# Editing an antibody against a dioxygenase ferredoxin subunit

The target is the ferredoxin subunit of the bifunctional 3-phenylpropionate/cinnamic acid dioxygenase from Actinomycetes.

Target sequence: MIELCPLGDLVAGTVTRVAPPGLPAALALVRIGDRVFCIDDTCSHETASLSDGWLAGYQIECPLHESRFDLRTGAPDCPPARRPVRVYDVVVVNGMVCVEAEGTA

Starting antibody Fv, with its heavy (HC) and light (LC) chains each numbered sequentially: VH: QVQLQQSGSEMARPGASVKLPCKASGDSSTSNFIHWVKQRHGHGPEWIGNINLIYGKTNYAEKFKNKVTLTVDRSSRTVYMHLSRLTSEDSAVYYCTRRNPELGVLYWGQGTSLTVSS VL: DILMTQTPLSLPVSLGDQASISCRSSQNVTDDYGINWLEWYLQRPGQSPKLLIYKASNRYSGVPDRFSGSGSGTDFTLKISRVEAEDLGIYYCFQKLDYPRTFGGGTKLEIK

Predicted complex (target, then binder):
Amino acid sequence: MIELCPLGDLVAGTVTRVAPPGLPAALALVRIGDRVFCIDDTCSHETASLSDGWLAGYQIECPLHESRFDLRTGAPDCPPARRPVRVYDVVVVNGMVCVEAEGTA
Amino acid sequence: QVQLQQSGSEMARPGASVKLPCKASGDSSTSNFIHWVKQRHGHGPEWIGNINLIYGKTNYAEKFKNKVTLTVDRSSRTVYMHLSRLTSEDSAVYYCTRRNPELGVLYWGQGTSLTVSS
Amino acid sequence: DILMTQTPLSLPVSLGDQASISCRSSQNVTDDYGINWLEWYLQRPGQSPKLLIYKASNRYSGVPDRFSGSGSGTDFTLKISRVEAEDLGIYYCFQKLDYPRTFGGGTKLEIK
């Protein structure tokens, strides 16, 4: 388990970027209701930050290209992105948002 | 319902510049990118580029980089395509389009007919 | 840039004929999931292009089942089983795998 941030730091309707020391790259966190989703922050097409993108439902639209990534699967809905981003299993422990060291594919 | 409003006709002289509007309406479920397509009479369509309606980021086809500048007025949700140093080769219909994320299909504006003549 | 080449340029038909239009891309337009990012449009005189087929083989809502798309990778075909008068016009293939997005040069379906 890697601790990312307090649950209270996540503002609904926004994408929060965290860079935990236990992982090689930054993560994008999204809170929808009582659920928290976590994916890699880097768009799989280019080095755009998904936390700078547009949140719509369960998707983040890349700010540089029109590809949208599903928060639940990491899959892009169209090109130019061709590969999924990694999805992490999130648990909230004592008010802290945590993930496993290895994301799920 | 997603709507894209364009002007019907524009006229300009060679060497001038023109600014073509595309006003987007619709909810947040649609893509924030507006694309532009040029079609000369008797020719196939050509993709010009796109602009992010929220952040103003642009992508251009190489052949249009020195001809076209895309801008956005976020308050009116209107994209403008600026065409510079007009020639008769710029006489065409210009469409703006927007993707529906659920179906992956494009909504098309009615097109603006640009005539460049002396 | 991905070049899209259509054949034939002109396809004269009689009403009721079968028609077949080819589109070839200079690069693979299939993504890592096996999805073909290839669309077919029909443009009737004086109109904007109208979507017929998306993802190479899926008919858009309201498109008659006499239209069918097939192919993958770099080689794609649009077929019309029985041409009707409303089917006349110019057909374009279009790739949206990469930027710049590119159209084919068109195939004019016209009466003999």
């Amino acid at each position: 388990m890697i601790e990312l941030c307090p649950l209270g730091d996540l503002v609904a309707g926004t994408v929060t970027r965290v860079a935990p020391p236990g992982l090689p790259a930054a993560l994008a966190l999204v809170r929808i209701g009582d659920r928290v989703f976590c994916i890699d922050d880097t768009c799989s097409h280019e080095t755009a930050s998904l936390s700078d993108g547009w949140l719509a439902g369960y998707q983040i639209e890349c700010p540089l290209h029109e590809s949208r990534f599903d928060l639940r699967t990491g899959a892009p809905d169209c090109p130019p992105a061709r590969r999924p981003v990694r999805v992490y299993d999130v648990v909230v422990v004592n008010g802290m948002v945590c993930v496993e060291a290895e994301g799920t594919a | 319902q997603v709507q894209l409003q364009q002007s019907g006709s524009e006229m300009a002289r060679p060497g001038a510049s023109v600014k073509l509007p595309c006003k987007a309406s619709g909810d947040s479920s649609t893509s924030n990118f507006i694309h532009w397509v040029k079609q000369r009479h008797g020719h196939g369509p050509e993709w010009i580029g796109n602009i992010n309606l929220i952040y103003g980021k642009t992508n251009y086809a190489e052949k249009f980089k020195n001809k076209v500048t895309l801008t956005v007025d976020r308050s009116s949700r209107t994209v403008y395509m600026h065409l510079s140093r007009l020639t008769s080769e710029d006489s065409a219909v210009y469409y703006c389009t927007r993707r529906n994320p659920e179906l992956g299909v494009l909504y098309w504006g009615q097109g603006t007919s640009l005539t460049v003549s002396s | 840039d991905i070049l899209m080449t259509q054949t034939p340029l002109s396809l004269p038909v009689s009403l009721g004929d079968q028609a077949s239009i080819s589109c070839r891309s200079s690069q693979n337009v299939t993504d890592d999931y096996g999805i073909n990012w290839l669309e077919w449009y029909l443009q009737r005189p004086g109109q904007s292009p109208k979507l017929l087929i998306y993802k190479a083989s899926n008919r858009y809502s309201g498109v008659p089942d006499r239209f069918s798309g097939s192919g993958s990778g770099t080689d794609f075909t649009l077929k019309i089983s029985r041409v009707e008068a409303e089917d006349l016009g110019i057909y374009y293939c279009f790739q949206k795998l990469d930027y710049p997005r590119t159209f084919g040069g068109g195939t004019k379906l016209e009466i003999k």

Every structure and binding outcome here is a computed prediction, and none has been measured.

## Around the target's W54 and R82

What's the verdict on HC I54→N? Neutral: predicted binding is about the same. The isoleucine, in CDR-H2, rests against the target's W54, while asparagine only grazes it, which suggests that this hydrophobic contact contributes little. The template, meaning the best design so far and the base for each step, remains the starting antibody.

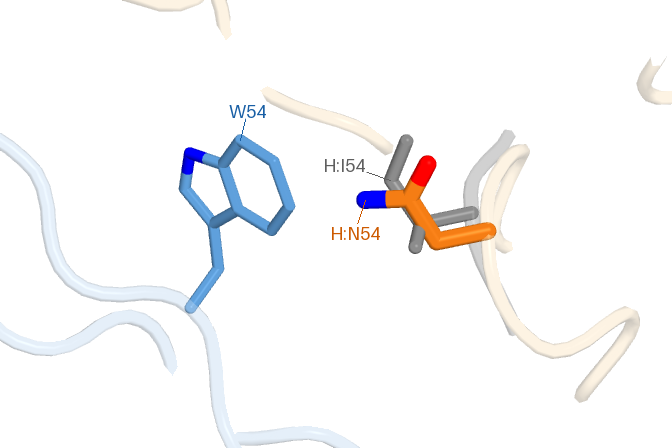
HC I54→N beside the target's W54, with the old side chain in gray, the new one in orange and target residues in blue. In every panel, a dashed line is a polar contact in that particular model; the discussion ignores those that don't recur across predictions.

What's the likely effect of LC L97→W? A predicted gain in binding. Leucine at this CDR-L3 position lies against the target's P79 and R82. Tryptophan gives up P79 but keeps the packing on R82 and adds a backbone hydrogen bond to it. A broad aromatic ring is a good partner for arginine and may settle the loop where that bond can form. The edit joins the template.

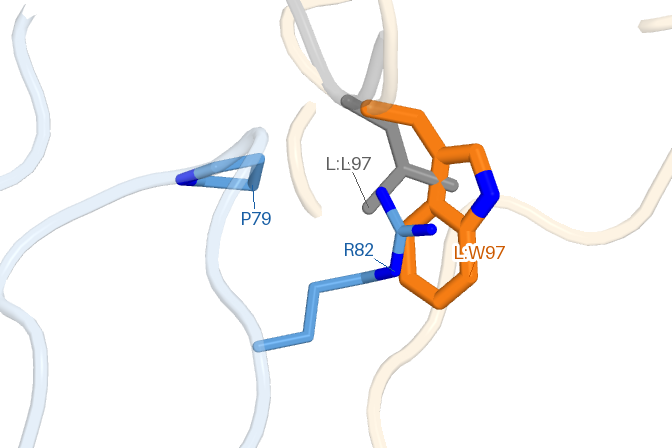
LC L97→W with the target's P79 and R82.

Is the variant with LC Y33→K and LC D98→Y going to bind the target worse? Yes, far worse in the prediction. In the template, LC Y33 of CDR-L1 leans on the target's P84, and LC D98 of CDR-L3 just brushes its H45, P80 and R82. The variant cannot be placed reliably, so there are no new contacts to read. Adding positive charge and removing negative charge near the target's R82 and R83 could be unfavourable, but neither edit can be blamed alone. Both are dropped.

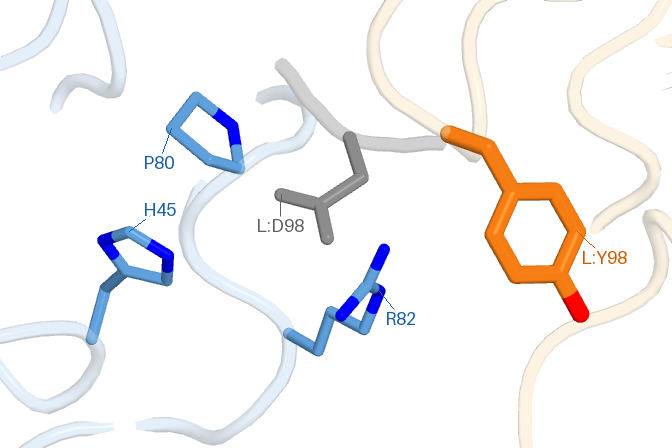
LC D98→Y with the target's H45, P80 and R82.

## The target's E61 to E66 stretch and nearby W54

What's the verdict on HC F33→N together with LC R101→H? Strongly unfavourable, with much weaker predicted binding. HC F33, in CDR-H1, covers the target's E61, L64, H65 and E66. LC R101, in CDR-L3, forms a salt bridge with that same E66 and a hydrogen bond to the target's P79 backbone. Again no trustworthy complex emerges. Asparagine offers less surface, and histidine is shorter and mostly uncharged, so either edit or both could be responsible. Neither is kept.

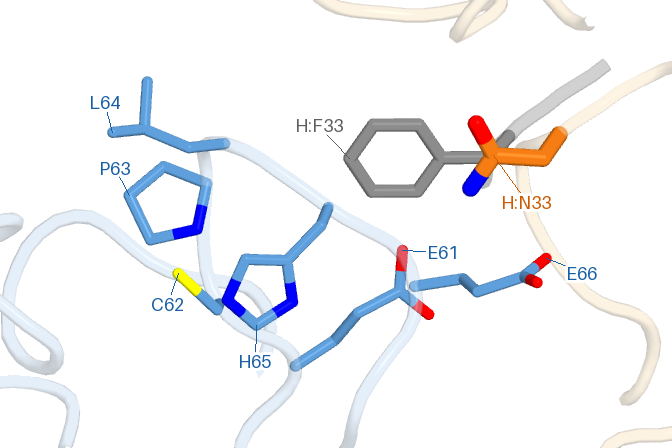
HC F33→N with the target's residues E61 through E66.

What's the likely effect of HC S28→Y? No real change is expected. This CDR-H1 serine hardly reaches the target's W54, whereas tyrosine packs against it and gains a backbone hydrogen bond to it. The added contacts bring no clear benefit, and the template keeps serine.

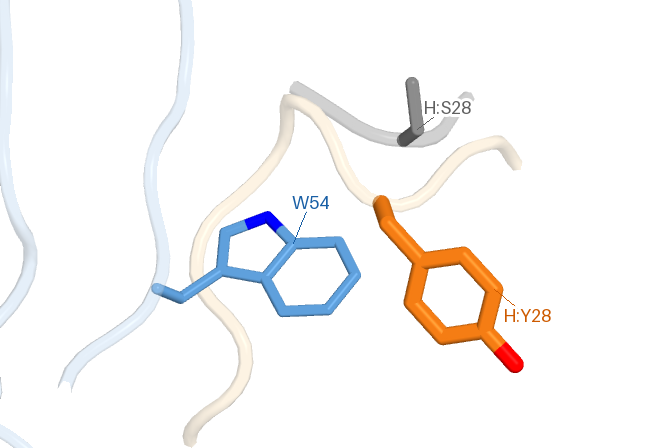
HC S28→Y beside the target's W54.

Is the HC F33→Y variant going to bind worse? Yes, it is predicted to. Tyrosine still covers the target's E61, H65 and E66, and it hydrogen bonds to the backbone of P63 and H65. However, packing on L64 disappears, as do the bonds from HC N52 and HC N59 to the target's backbone at P63 and L64. The extra hydroxyl seems to make its own bonds at the expense of an existing network. Phenylalanine stays.

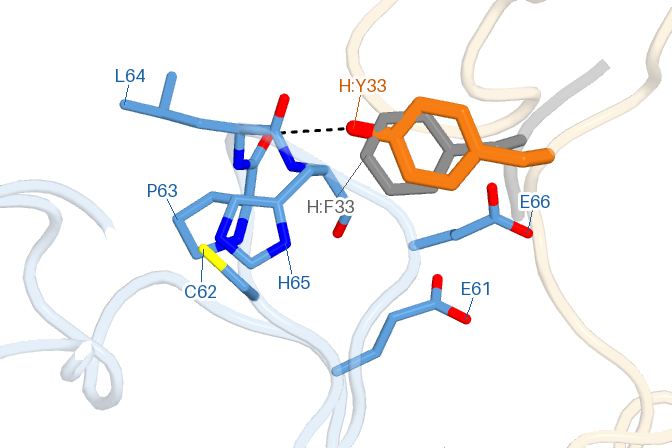
HC F33→Y with the target's residues E61 through E66.

And the verdict on HC K57→V? Favourable: modelled binding improves. Both side chains at this CDR-H2 position sit against the target's L64, so the contacts alone don't explain the gain. A compact hydrophobic residue may simply be a better neighbour for leucine than a flexible, charged one. Valine enters the template alongside LC W97.

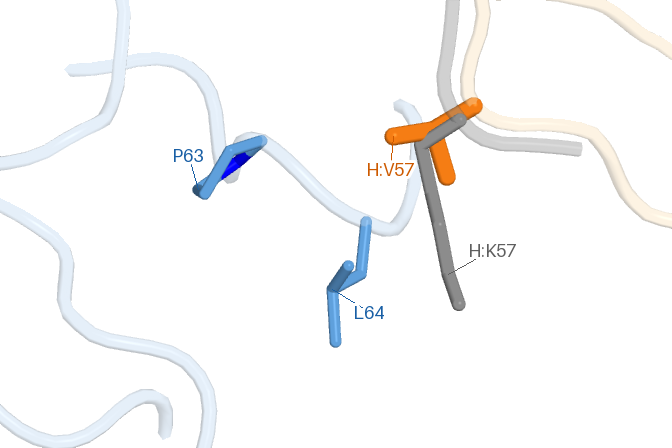
HC K57→V with the target's P63 and L64.

## The light-chain loops

What's the likely effect of LC W97→L, which restores the original residue? A large predicted loss. Leucine still lies against the target's R82, but the backbone hydrogen bond goes. LC D98 regains a salt bridge with R82, which is not enough to compensate. The comparison now favours tryptophan in both directions, and it stays.

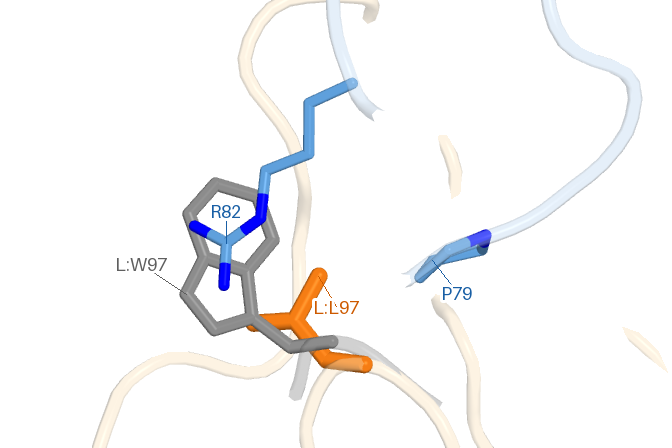
LC W97→L with the target's P79 and R82.

Will the variant with LC V29→L and LC Y60→Q bind worse? No, it is predicted to bind better. The positions lie in CDR-L1 and CDR-L2 respectively, and neither holds a lasting contact with the target before or after. An indirect effect on loop shape is possible, but the contacts offer no explanation, and this step cannot separate the two edits. Both pass into the template.

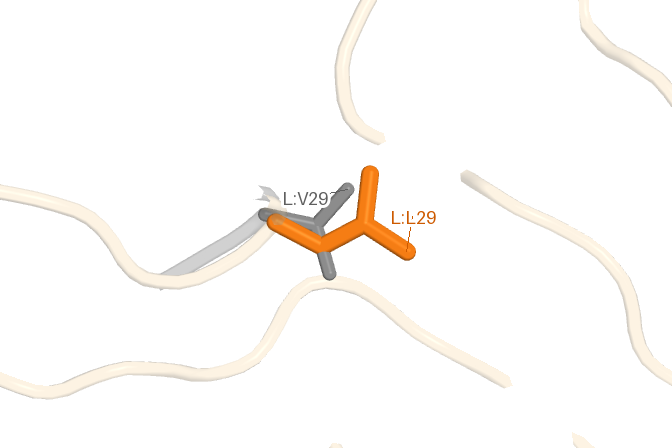
LC V29→L, with no target residue close enough to be drawn.

## CDR-H1 and the target's W54, E61 and R68

What's the verdict on HC S28→T? Neutral, with computed binding essentially unchanged. In the current template, serine skims the target's A56. Threonine skims both A56 and R68, so its extra methyl group appears to find nothing substantial to rest on. The edit is left behind.

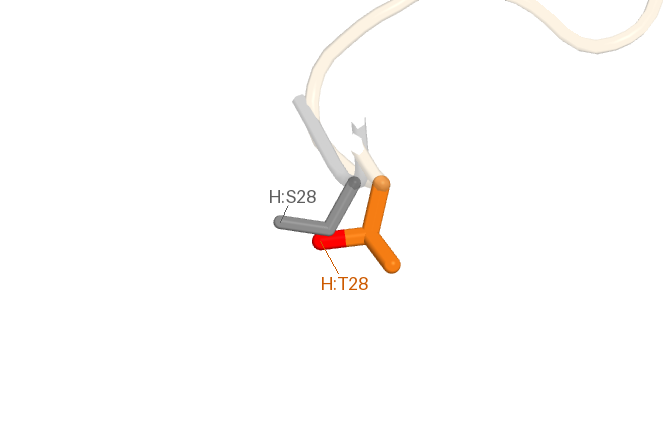
HC S28→T, with no target residue near enough to be drawn.

What should we expect from HC T30→L? Likely no real change in predicted binding. Threonine has only a glancing contact with the target's R68, while the leucine variant makes a backbone hydrogen bond to it. That bond does not require leucine, since threonine makes it in the starting design. The template stays as it is.

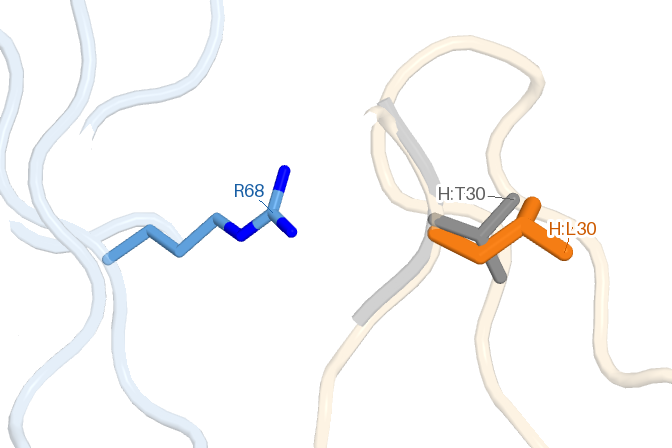
HC T30→L beside the target's R68.

Is the HC S28→K variant going to bind worse? No, about equally, by prediction. In place of serine's light touch on the target's A56, lysine packs against W54 and forms a backbone hydrogen bond to it. Elsewhere, HC T30 gains a backbone bond to the target's R68, and HC N59 loses its bond to H65. Serine remains, and with tyrosine, threonine and lysine all faring alike, the position looks tolerant.

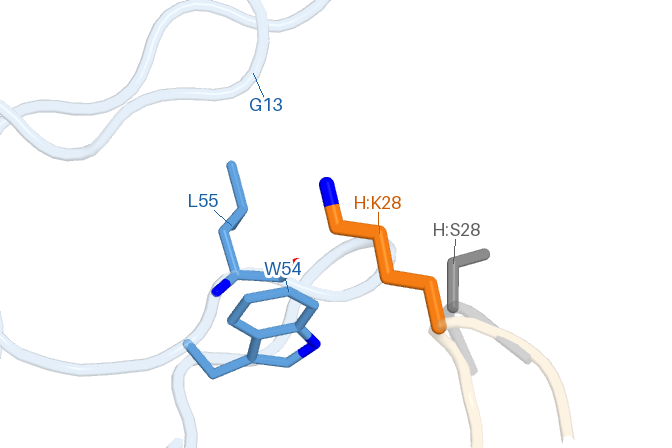
HC S28→K with the target's G13, W54 and L55.

What's the verdict on HC S31→G? Unfavourable, with far weaker modelled binding. Serine hydrogen bonds to the target's E61, whereas glycine scarcely meets E61 or R68. HC N32 picks up a bond to E61, but HC S29 loses its backbone bond to the target's R68, and LC Y99 its bond to E66. A hydroxyl suits a carboxylate, and removing it while making the backbone more flexible probably unsettles the loop. Serine is retained.

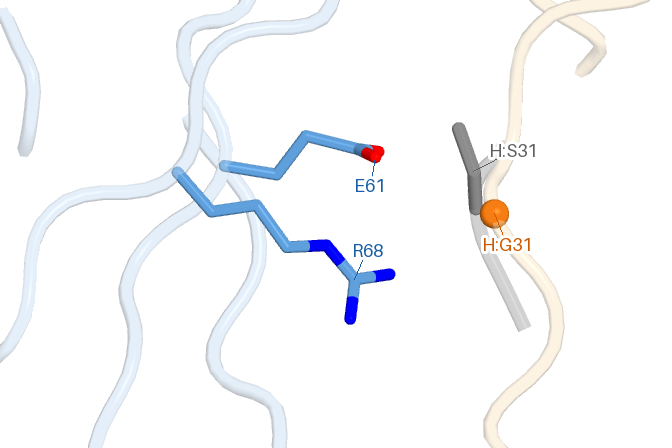
HC S31→G with the target's E61 and R68.

What's the likely effect of HC F33→I? A large drop in predicted binding. The ring now spans the target's W54, E61, P63, L64, H65 and E66, of which isoleucine reaches only H65 and E66. Also lost are the hydrogen bonds from HC N59 to H65 and from LC Y99 to E66, along with LC K96's packing on the target's C78. Taken with the tyrosine result, this suggests a site that prefers a flat ring without a polar tip. The template keeps phenylalanine.

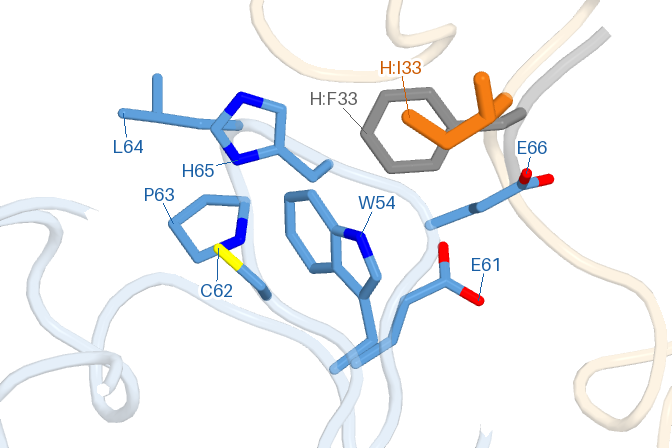
HC F33→I with the target's W54 and residues E61 through E66.

## The flanks at the target's C78 to P84 and W54

Is the variant with LC Y33→L and LC K96→M going to bind worse? Yes, it is computed to be much worse. Tyrosine lies against the target's R83 and P84, while leucine finds no stable contact. In CDR-L3, lysine packs against the target's C78, while methionine only brushes C78 and P79.

The heavy chain's contacts shift too. HC R99 loses its salt bridge and hydrogen bond to the target's E66, though it also escapes the like charge of R68. HC T30 gains a backbone bond to R68, and HC S31 bonds to and packs against E66. Loosening the light chain's hold may shift the whole antibody, but the cost cannot be assigned to either edit. Both are discarded.

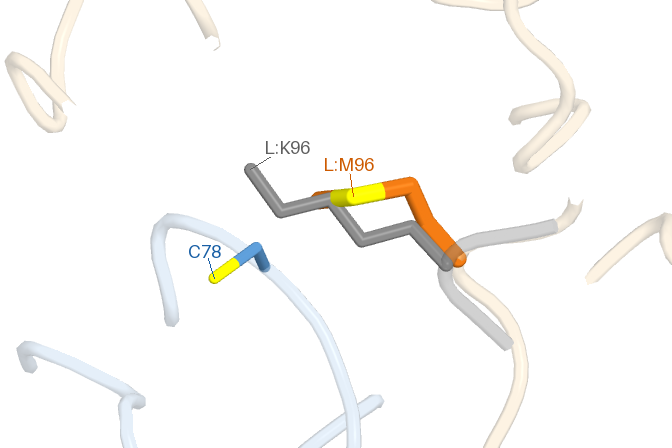
LC K96→M beside the target's C78.

What's the verdict on HC N32→P? Strongly unfavourable, with far weaker binding expected. This CDR-H1 asparagine rests on the target's W54 and bonds through its backbone to E61. With proline, no dependable binding arrangement is found. Proline lacks a backbone NH and restricts loop geometry, so it plausibly disrupts that bond or displaces the neighbouring HC S31 and HC F33. Asparagine stays.

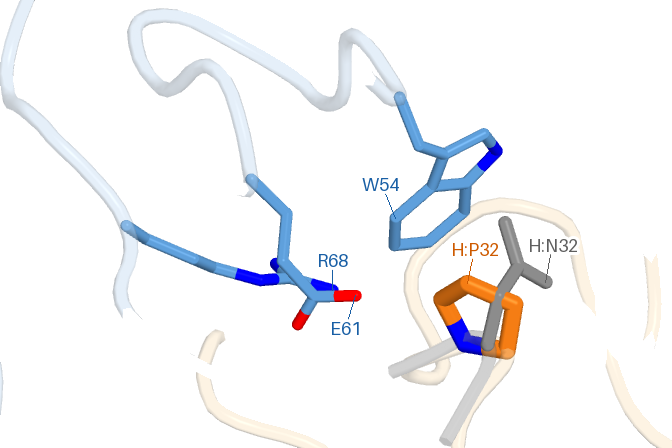
HC N32→P with the target's W54, E61 and R68.

## The whole interface

The best design carries HC K57→V, LC V29→L, LC Y60→Q and LC L97→W, and it is predicted to bind far better than the starting antibody.

Final sequence: VH: QVQLQQSGSEMARPGASVKLPCKASGDSSTSNFIHWVKQRHGHGPEWIGNINLIYGVTNYAEKFKNKVTLTVDRSSRTVYMHLSRLTSEDSAVYYCTRRNPELGVLYWGQGTSLTVSS VL: DILMTQTPLSLPVSLGDQASISCRSSQNLTDDYGINWLEWYLQRPGQSPKLLIYKASNRQSGVPDRFSGSGSGTDFTLKISRVEAEDLGIYYCFQKWDYPRTFGGGTKLEIK

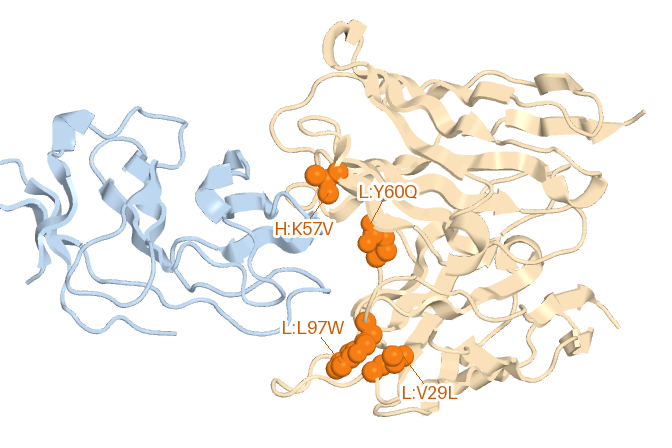
The final complex, with the target in pale blue, the binder in pale orange and the side chains that differ from the start as orange spheres.

So what does this target want from a binder? Along its E61 to E66 stretch, the predictions favour phenylalanine at HC 33, a hydrogen-bonding serine at HC 31 and a compact hydrophobic valine at HC 57. HC H35, HC R99, LC Y99 and LC R101 surround the target's E66 with polar and positive partners, though none is tested alone. Along the target's C78 to P84 loop, the predictions favour tryptophan at LC 97 and, on the evidence of paired edits, keeping LC Y33 and LC K96. Away from the contacts, they favour LC L29 and LC Q60 as a pair.

The edits tried at HC 28, HC 30 and HC 54 make little predicted difference. The ones to avoid are glycine at HC 31, proline at HC 32, a smaller or hydroxyl-bearing replacement for HC F33, and a return to leucine at LC 97.